User: Which surface of the target, an acylphosphatase from a Planctomycetaceae bacterium, does this nanobody cover?

Target: MTNSKKAMNVIRNRVIFTGRVQGVGFRYATNMQARSYRVGGYVRNLQDGTVELVIEGEREEVAWFIASVQERMTGVIKETNKTIEVASGEFAEFSVLY

Starting binder: DVQLVESGGGLVQPGGSLRLSCAASGDISSLEGVGWYRQAPGKQRELVATIFSSGITTYADSVKGRFTISRDNAKNTVYLQMNSLRPEDTAVYYCNARSSGSAPDRASYWGQGTLVTVSS

Structure prediction before any mutation:
């Protein structure tokens, strides 16, 4: 295994999407987008009707990934709320959580 | 292979407007997208607006409703119209372009930045 397990500039963002975001293929679309980015994390529905995305990766990769999700899901997202967290390096891949 | 040059920065009073330009040396319509970042002293870079090859735009919450990103393909230039400027918008603004494709082979291009100062 390489020595890049925890690269410099790896960040974690927790993102809450509000709007008509559940029941519209959001998690599937997000998971498909993740395949084109060097990111790890997960996406899941929350009981309050929002979608939670937790994403780790290089700062610019994470920023563009989130923007690409907003592009793909244009028209259903009302607000996007980001919180910066300390990256743990725990995510080897990106997945959908239930 | 893409060179980006920002211009249009300057000193402006709160409530004022500025238009930033990002002129490219290559065809920007073939890129995944073009974004504007800003970096204030002592802070990390923040992506504030993007325009994708699709024409769809995204904005950070802090600038939504005040900033507009646009593209003129004939001039190979991306613009950031900044209205209702506030002191917290003071930063060096950088144009950033990304090639299309998957992450391992994706290229990223940066300009040198243009300074925006919002102060009375």
């Amino acid at each position: 295994m390489t020595n890049s397990k925890k690269a410099m500039n790896v960040i974690r963002n927790r993102v809450i999407f509000t709007g008509r975001v559940q029941g519209v293929g959001f998690r599937y679309a997000t998971n498909m987008q993740a395949r084109s980015y060097r990111v790890g994390g997960y996406v899941r529905n929350l009981q309050d009707g929002t979608v939670e995305l937790v994403i780790e990766g290089e700062r610019e990769e994470v920023a563009w990934f989130i923007a690409s999700v907003q592009e793909r899901m244009t028209g259903v997202i009302k607000e996007t709320n980001k919180t910066i967290e300390v990256a743990s390096g725990e995510f080897a891949e990106f997945s959908v959580l239930y | 292979d893409v060179q980006l040059v920002e211009s249009g920065g300057g000193l402006v009073q709160p409530g004022g407007s500025l238009r930033l330009s990002c002129a490219a040396s290559g065809d920007i319509s073939s890129l995944e997208g073009v974004g504007w970042y800003r970096q204030a002293p002592g802070k990390q870079r923040e992506l504030v607006a993007t325009i994708f090859s699709s024409g769809i735009t995204t904005y950070a919450d802090s600038v939504k409703g005040r900033f507009t990103i646009s593209r003129d393909n004939a001039k190979n230039t991306v613009y950031l119209q900044m209205n209702s400027l506030r002191p917290e918008d003071t930063a060096v603004y950088y144009c950033n372009a990304r090639s299309s494709g998957s992450a391992p082979d994706r290229a990223s291009y940066w300009g040198q930045g243009t300074l925006v100062t919002v102060s009375s």

Advisor: It covers a helix face running from the target's R59 to E71, plus the neighboring stretch from R35 to R38. Numbering is sequential along each chain, not an antibody scheme. Every structure and effect here comes from computer prediction rather than measurement.

User: The first trial changes the binder's R to L at position 98 and R to K at position 106. Both CDR3 arginines form salt bridges with the target's E61. Is predicted binding stronger or weaker?

Advisor: Much weaker, with no reliable binding arrangement. Leucine cannot pair with a charge and lysine has a shorter reach, but neither substitution can be blamed alone.

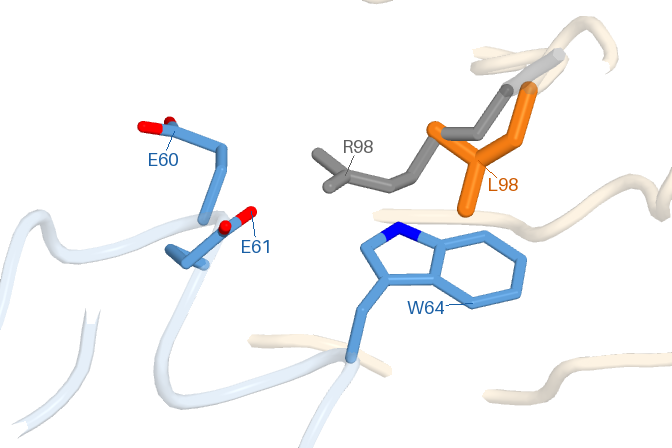
R to L at position 98, overlaid on the earlier pose near the target's E60, E61 and W64, with old side chains gray, new ones orange and target residues blue. Here and below, any dashes link polar atoms that lie close in one sampled model; only those that persist from model to model count as bonds in the text.

User: Take S to K at position 54 and P to D at position 104. S54 hydrogen-bonds to the target's E71, and P104 grazes its R38. How well does this variant bind?

Advisor: Probably less well than before. K54 reaches E71 through a backbone hydrogen bond and packing, and D104 forms a salt bridge with R38. However, the binder's N96 loses its hydrogen bond to the target's W64 and some framework packing disappears, which may outweigh the gains.

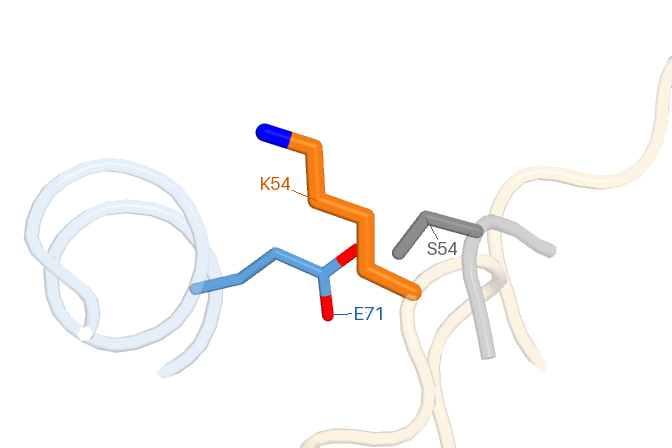
S to K at position 54, beside the target's E71.

User: G33 skims the target's W64, and I56 rests against its E71 and T74. Would G to W at position 33 with I to N at position 56 impair recognition?

Advisor: Yes, severely, in the prediction, which finds no dependable pose. Tryptophan may not fit where glycine sits, or polar asparagine may pack poorly.

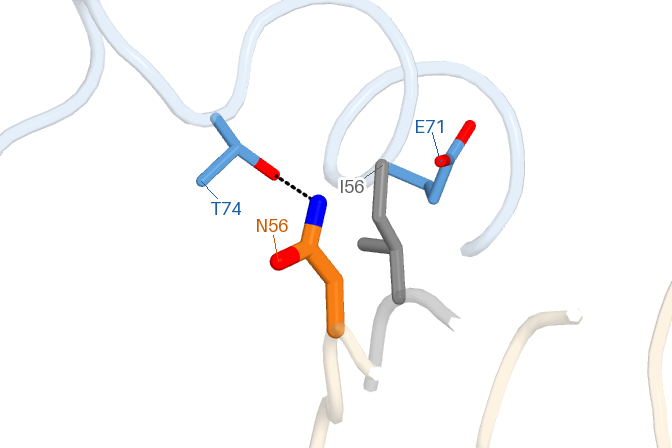
I to N at position 56, beside the target's E71 and T74.

User: Consider V to I at position 34, F to V at position 52 and N to D at position 96. V34 brushes the target's W64, N96 hydrogen-bonds to it, and F52 lies across W64, A67, S68 and E71. Is this worse than the running best?

Advisor: Yes, far worse as modelled, with no clear placement. Valine probably cannot cover the helix as the ring does, though the other substitutions may contribute.

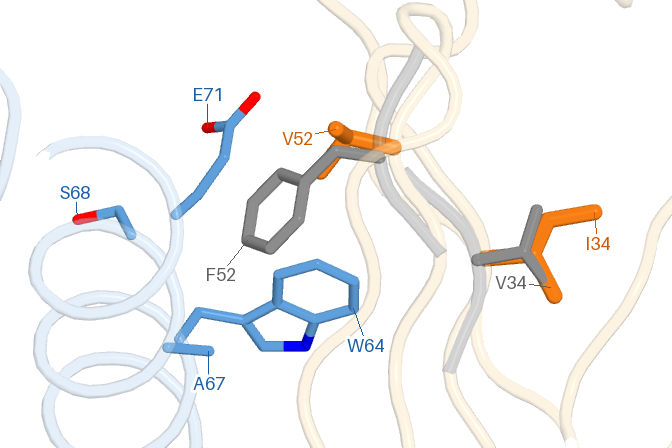
F to V at position 52 and V to I at position 34, overlaid on the earlier pose near the target's W64, A67, S68 and E71.

User: T58 touches the target's Q70, while R106 engages its S36 backbone, Y37 and E61. Is T to S at position 58 with R to L at position 106 an improvement or a regression?

Advisor: A large predicted regression, leaving the pose uncertain. Leucine cannot make arginine's polar bonds, and serine offers less packing surface.

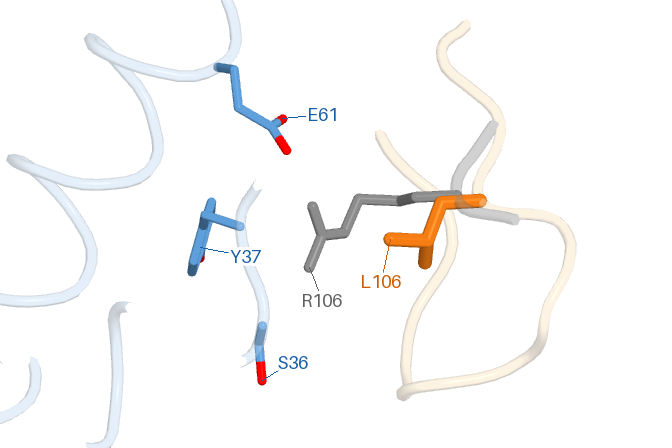
R to L at position 106, overlaid on the earlier pose near the target's S36, Y37 and E61.

User: Do V to W at position 34 and F to T at position 52, at the edge of the target's W64 and across its helix respectively, weaken or strengthen binding?

Advisor: They greatly weaken predicted binding, and no convincing complex forms. Threonine gives up the ring, while tryptophan may crowd the nanobody's core.

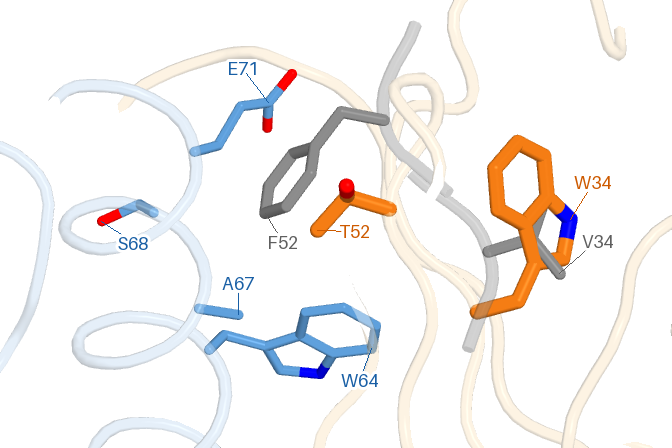
F to T at position 52 and V to W at position 34, near the target's W64, A67, S68 and E71.

User: S to M at position 54 and R to P at position 106 replace partners of the target's E71 and of its S36, Y37 and E61. Stronger or weaker?

Advisor: Far weaker by prediction, without a settled pose. Neither new side chain donates hydrogen bonds, and proline could also distort CDR3.

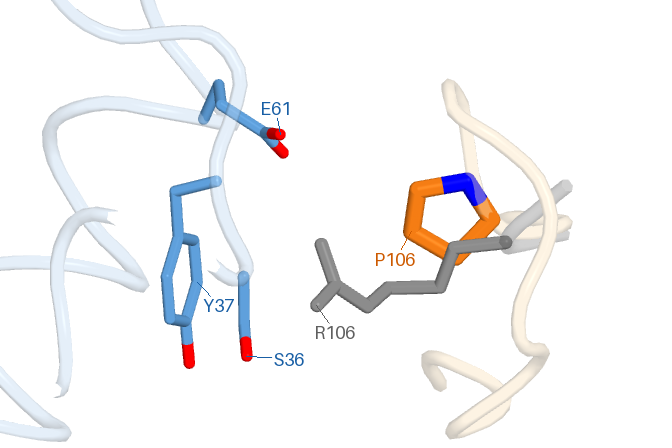
R to P at position 106, overlaid on the earlier pose near the target's S36, Y37 and E61.

User: After V to N at position 34 and F to Y at position 52, again by the target's W64 and helix face, how well does it bind?

Advisor: Probably far less well; the model cannot place it reliably. Tyrosine keeps the ring, so its hydroxyl or a polar residue in the core may be responsible. Every substitution at 52 so far comes with one at 34, so their effects remain entangled.

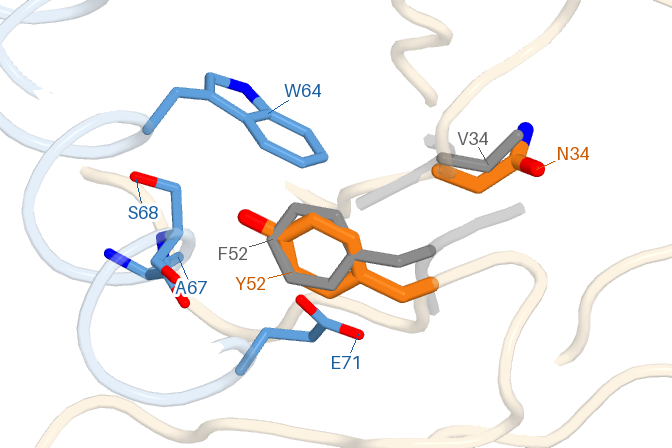
F to Y at position 52 and V to N at position 34, near the target's W64, A67, S68 and E71.

User: G35 lightly touches the target's W64, and I56 meets its E71 and T74. Would G to M at position 35 with I to T at position 56 impair recognition?

Advisor: Yes, predicted recognition falls. M35 packs against the target's A63 and W64, but T56 keeps only E71. Despite new hydrogen bonds to the target's E60, the binder's Y37, Q44 and L47 lose their packing, perhaps displaced by methionine.

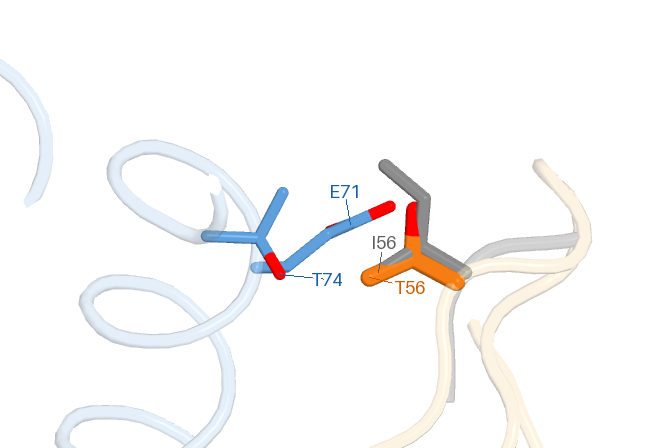
I to T at position 56, beside the target's E71 and T74.

User: Both old residues in G to Y at position 33 and V to I at position 34 only graze the target's W64. Is this variant worse than the running best?

Advisor: Yes, much worse in the model, with no trustworthy pose. Light contact may conceal tight space, since both substitutions add bulk.

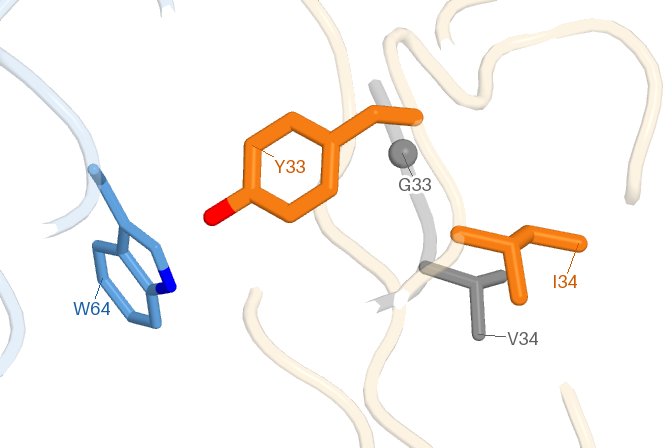
G to Y at position 33 and V to I at position 34, near the target's W64.

User: Take G to R at position 35, F to W at position 52 and S to G at position 54. The old residues touch the target's W64, helix face and E71, respectively. Improvement or regression?

Advisor: A steep computed regression, with placement unresolved. Larger side chains may crowd the helix, and glycine has no hydroxyl for E71.

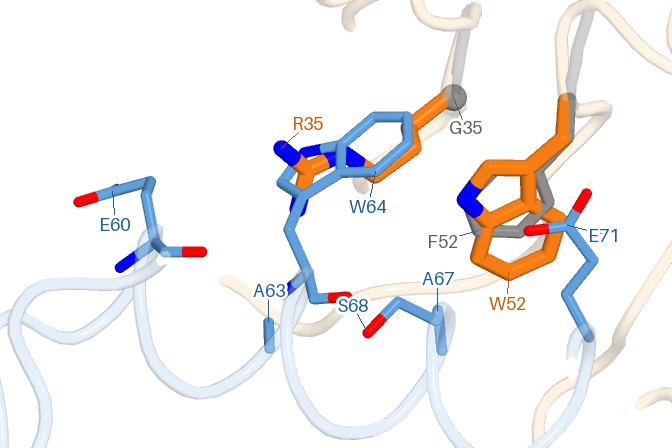
F to W at position 52 and G to R at position 35, overlaid on the earlier pose along the target's helix from E60 to E71.

User: T58 contacts the target's Q70, and R98 its E61 and W64. Does T to S at position 58 with R to S at position 98 weaken or strengthen binding?

Advisor: It weakens predicted binding. S58 only skims the target's A67 and Q70, while S98 retains W64 without the salt bridge. The pose shifts, and the binder's E32, N96 and A103 lose hydrogen bonds, possibly because the smaller side chains brace it less well.

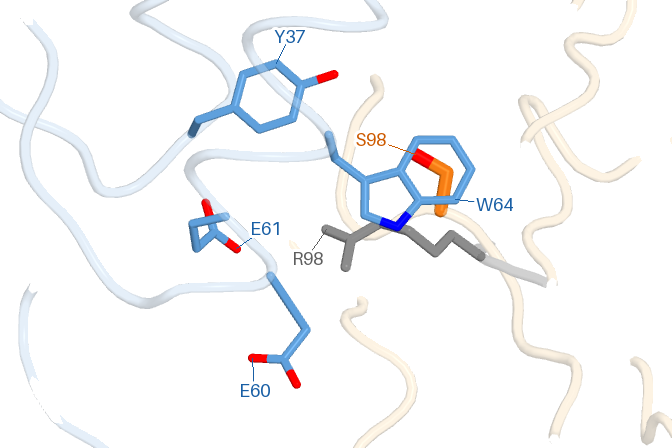
R to S at position 98, near the target's Y37, E60, E61 and W64.

User: Consider L to F at position 31, P to A at position 104 and R to K at position 106. L31 has no stable target contact, P104 grazes the target's R38, and R106 engages its S36, Y37 and E61. Stronger or weaker?

Advisor: Stronger, as predicted, so this becomes the running best. K106 gives up the E61 salt bridge but hydrogen-bonds to Y37 and the S36 backbone. F31 and A104 make no lasting contact. Removing proline may let the loop settle, though no substitution is isolated.

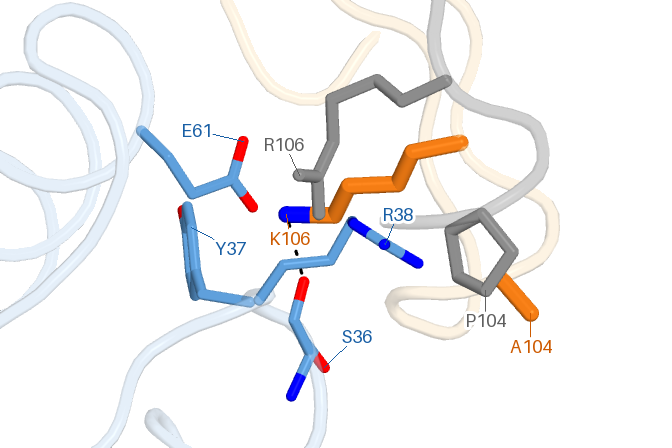
R to K at position 106 and P to A at position 104, near the target's S36, Y37, R38 and E61.

User: On that design, R98 still meets the target's E61 and W64, while D105 has no regular partner. After R to L at position 98 and D to S at position 105, how well does it bind?

Advisor: Probably better than before, and both substitutions carry forward. L98 packs against the target's Y37 and W64, aromatic rings that suit a hydrophobic neighbor; S105 stays clear. L98 and K106 fare badly together in the first trial, so their value seems to depend on positions 31, 104 or 105.

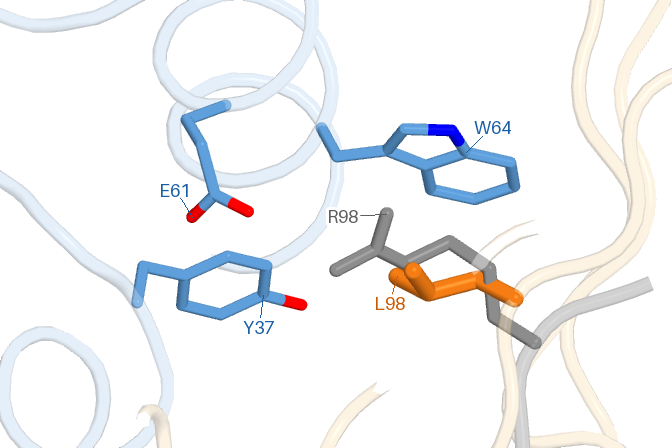
R to L at position 98, near the target's Y37, E61 and W64.

User: Neither old residue in S to F at position 100 and A to K at position 107 touches the target consistently. Would these impair recognition?

Advisor: No, predicted recognition improves, giving a new running best. Neither new residue makes steady contact either, so the contacts leave the gain unexplained.

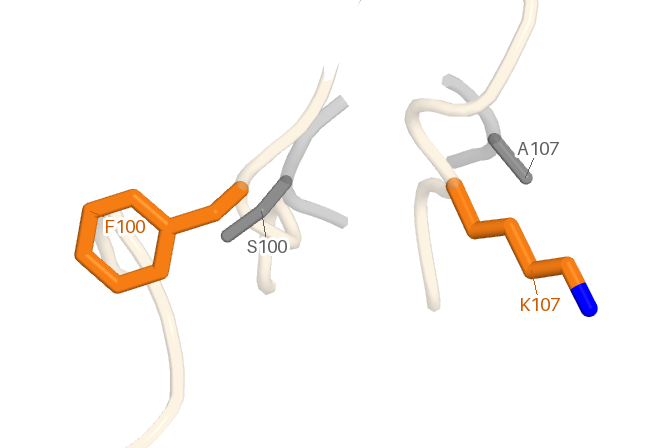
S to F at position 100 and A to K at position 107, with no target residue close enough to draw.

User: G35 brushes the target's W64, and G101 its S36. Is G to E at position 35 with G to E at position 101 worse than the running best?

Advisor: Yes, far worse by prediction, with no credible pose. Position 35 may lack room, as the methionine and arginine variants also suggest, or CDR3 may need glycine's flexibility.

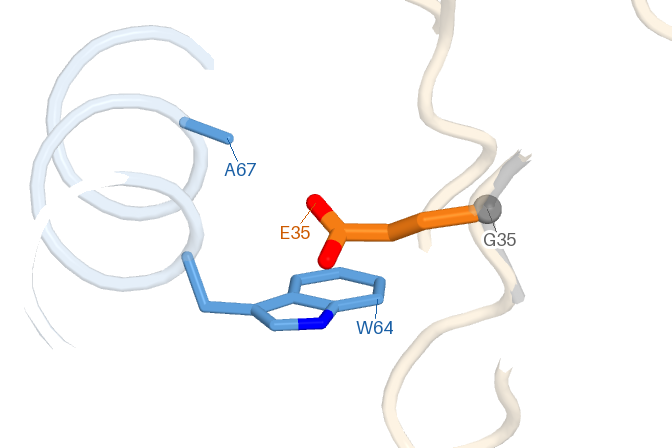
G to E at position 35, overlaid on the earlier pose near the target's W64 and A67.

User: E32 hydrogen-bonds to the target's Y37, and S102 skims its R35 and S36. Is E to I at position 32 with S to H at position 102 an improvement or a regression?

Advisor: A large predicted regression, with no firm placement. Isoleucine cannot keep that hydrogen bond, and histidine may crowd the loop.

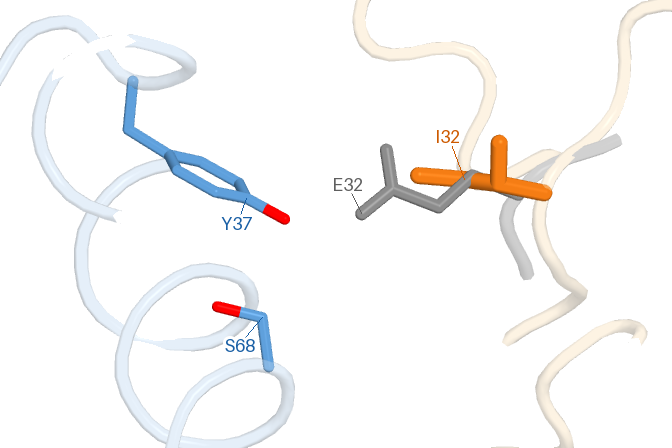
E to I at position 32, overlaid on the earlier pose near the target's Y37 and S68.

User: Which design is best overall, and what does this target want?

Advisor: The design from the fifteenth trial, predicted to bind far better than the start, with a confidently modelled interface. It carries F31, L98, F100, A104, S105, K106 and K107.

Final binder: DVQLVESGGGLVQPGGSLRLSCAASGDISSFEGVGWYRQAPGKQRELVATIFSSGITTYADSVKGRFTISRDNAKNTVYLQMNSLRPEDTAVYYCNALSFGSAASKKSYWGQGTLVTVSS

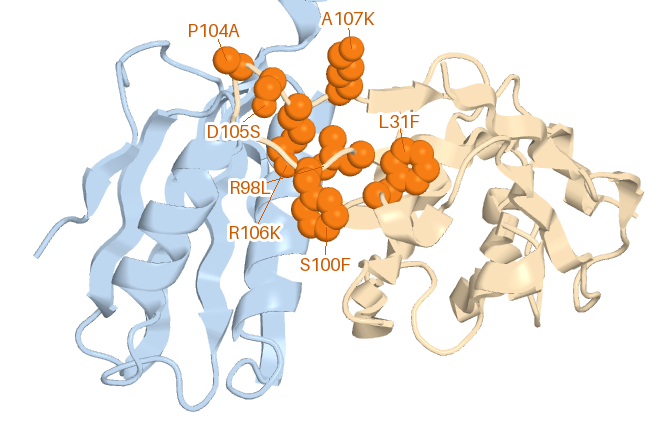
The final complex, with the target pale blue, the binder pale orange and side chains that differ from the start as orange spheres.

The predictions favor covering the target's W64 with the binder's T50, aromatic F52 and hydrophobic L98, alongside a hydrogen bond from N96. They favor a small hydrogen-bonding S54 and a nonpolar I56 at the target's E71. Around the target's R35 to R38, they favor E32 as a polar partner for Y37, a backbone hydrogen bond from A103, and a long, positive side chain at 106. The binder's framework residues Y37, Q44, L47 and W110 pack against the target's R59, E60 and A63. Salt bridges to E61 appear dispensable in a suitable loop.

Since substitutions always come in groups, the cautions are inferences: avoid enlarging the binder's G33 or G35, replacing V34 or F52, or stripping the polar side chains from positions 32 and 106.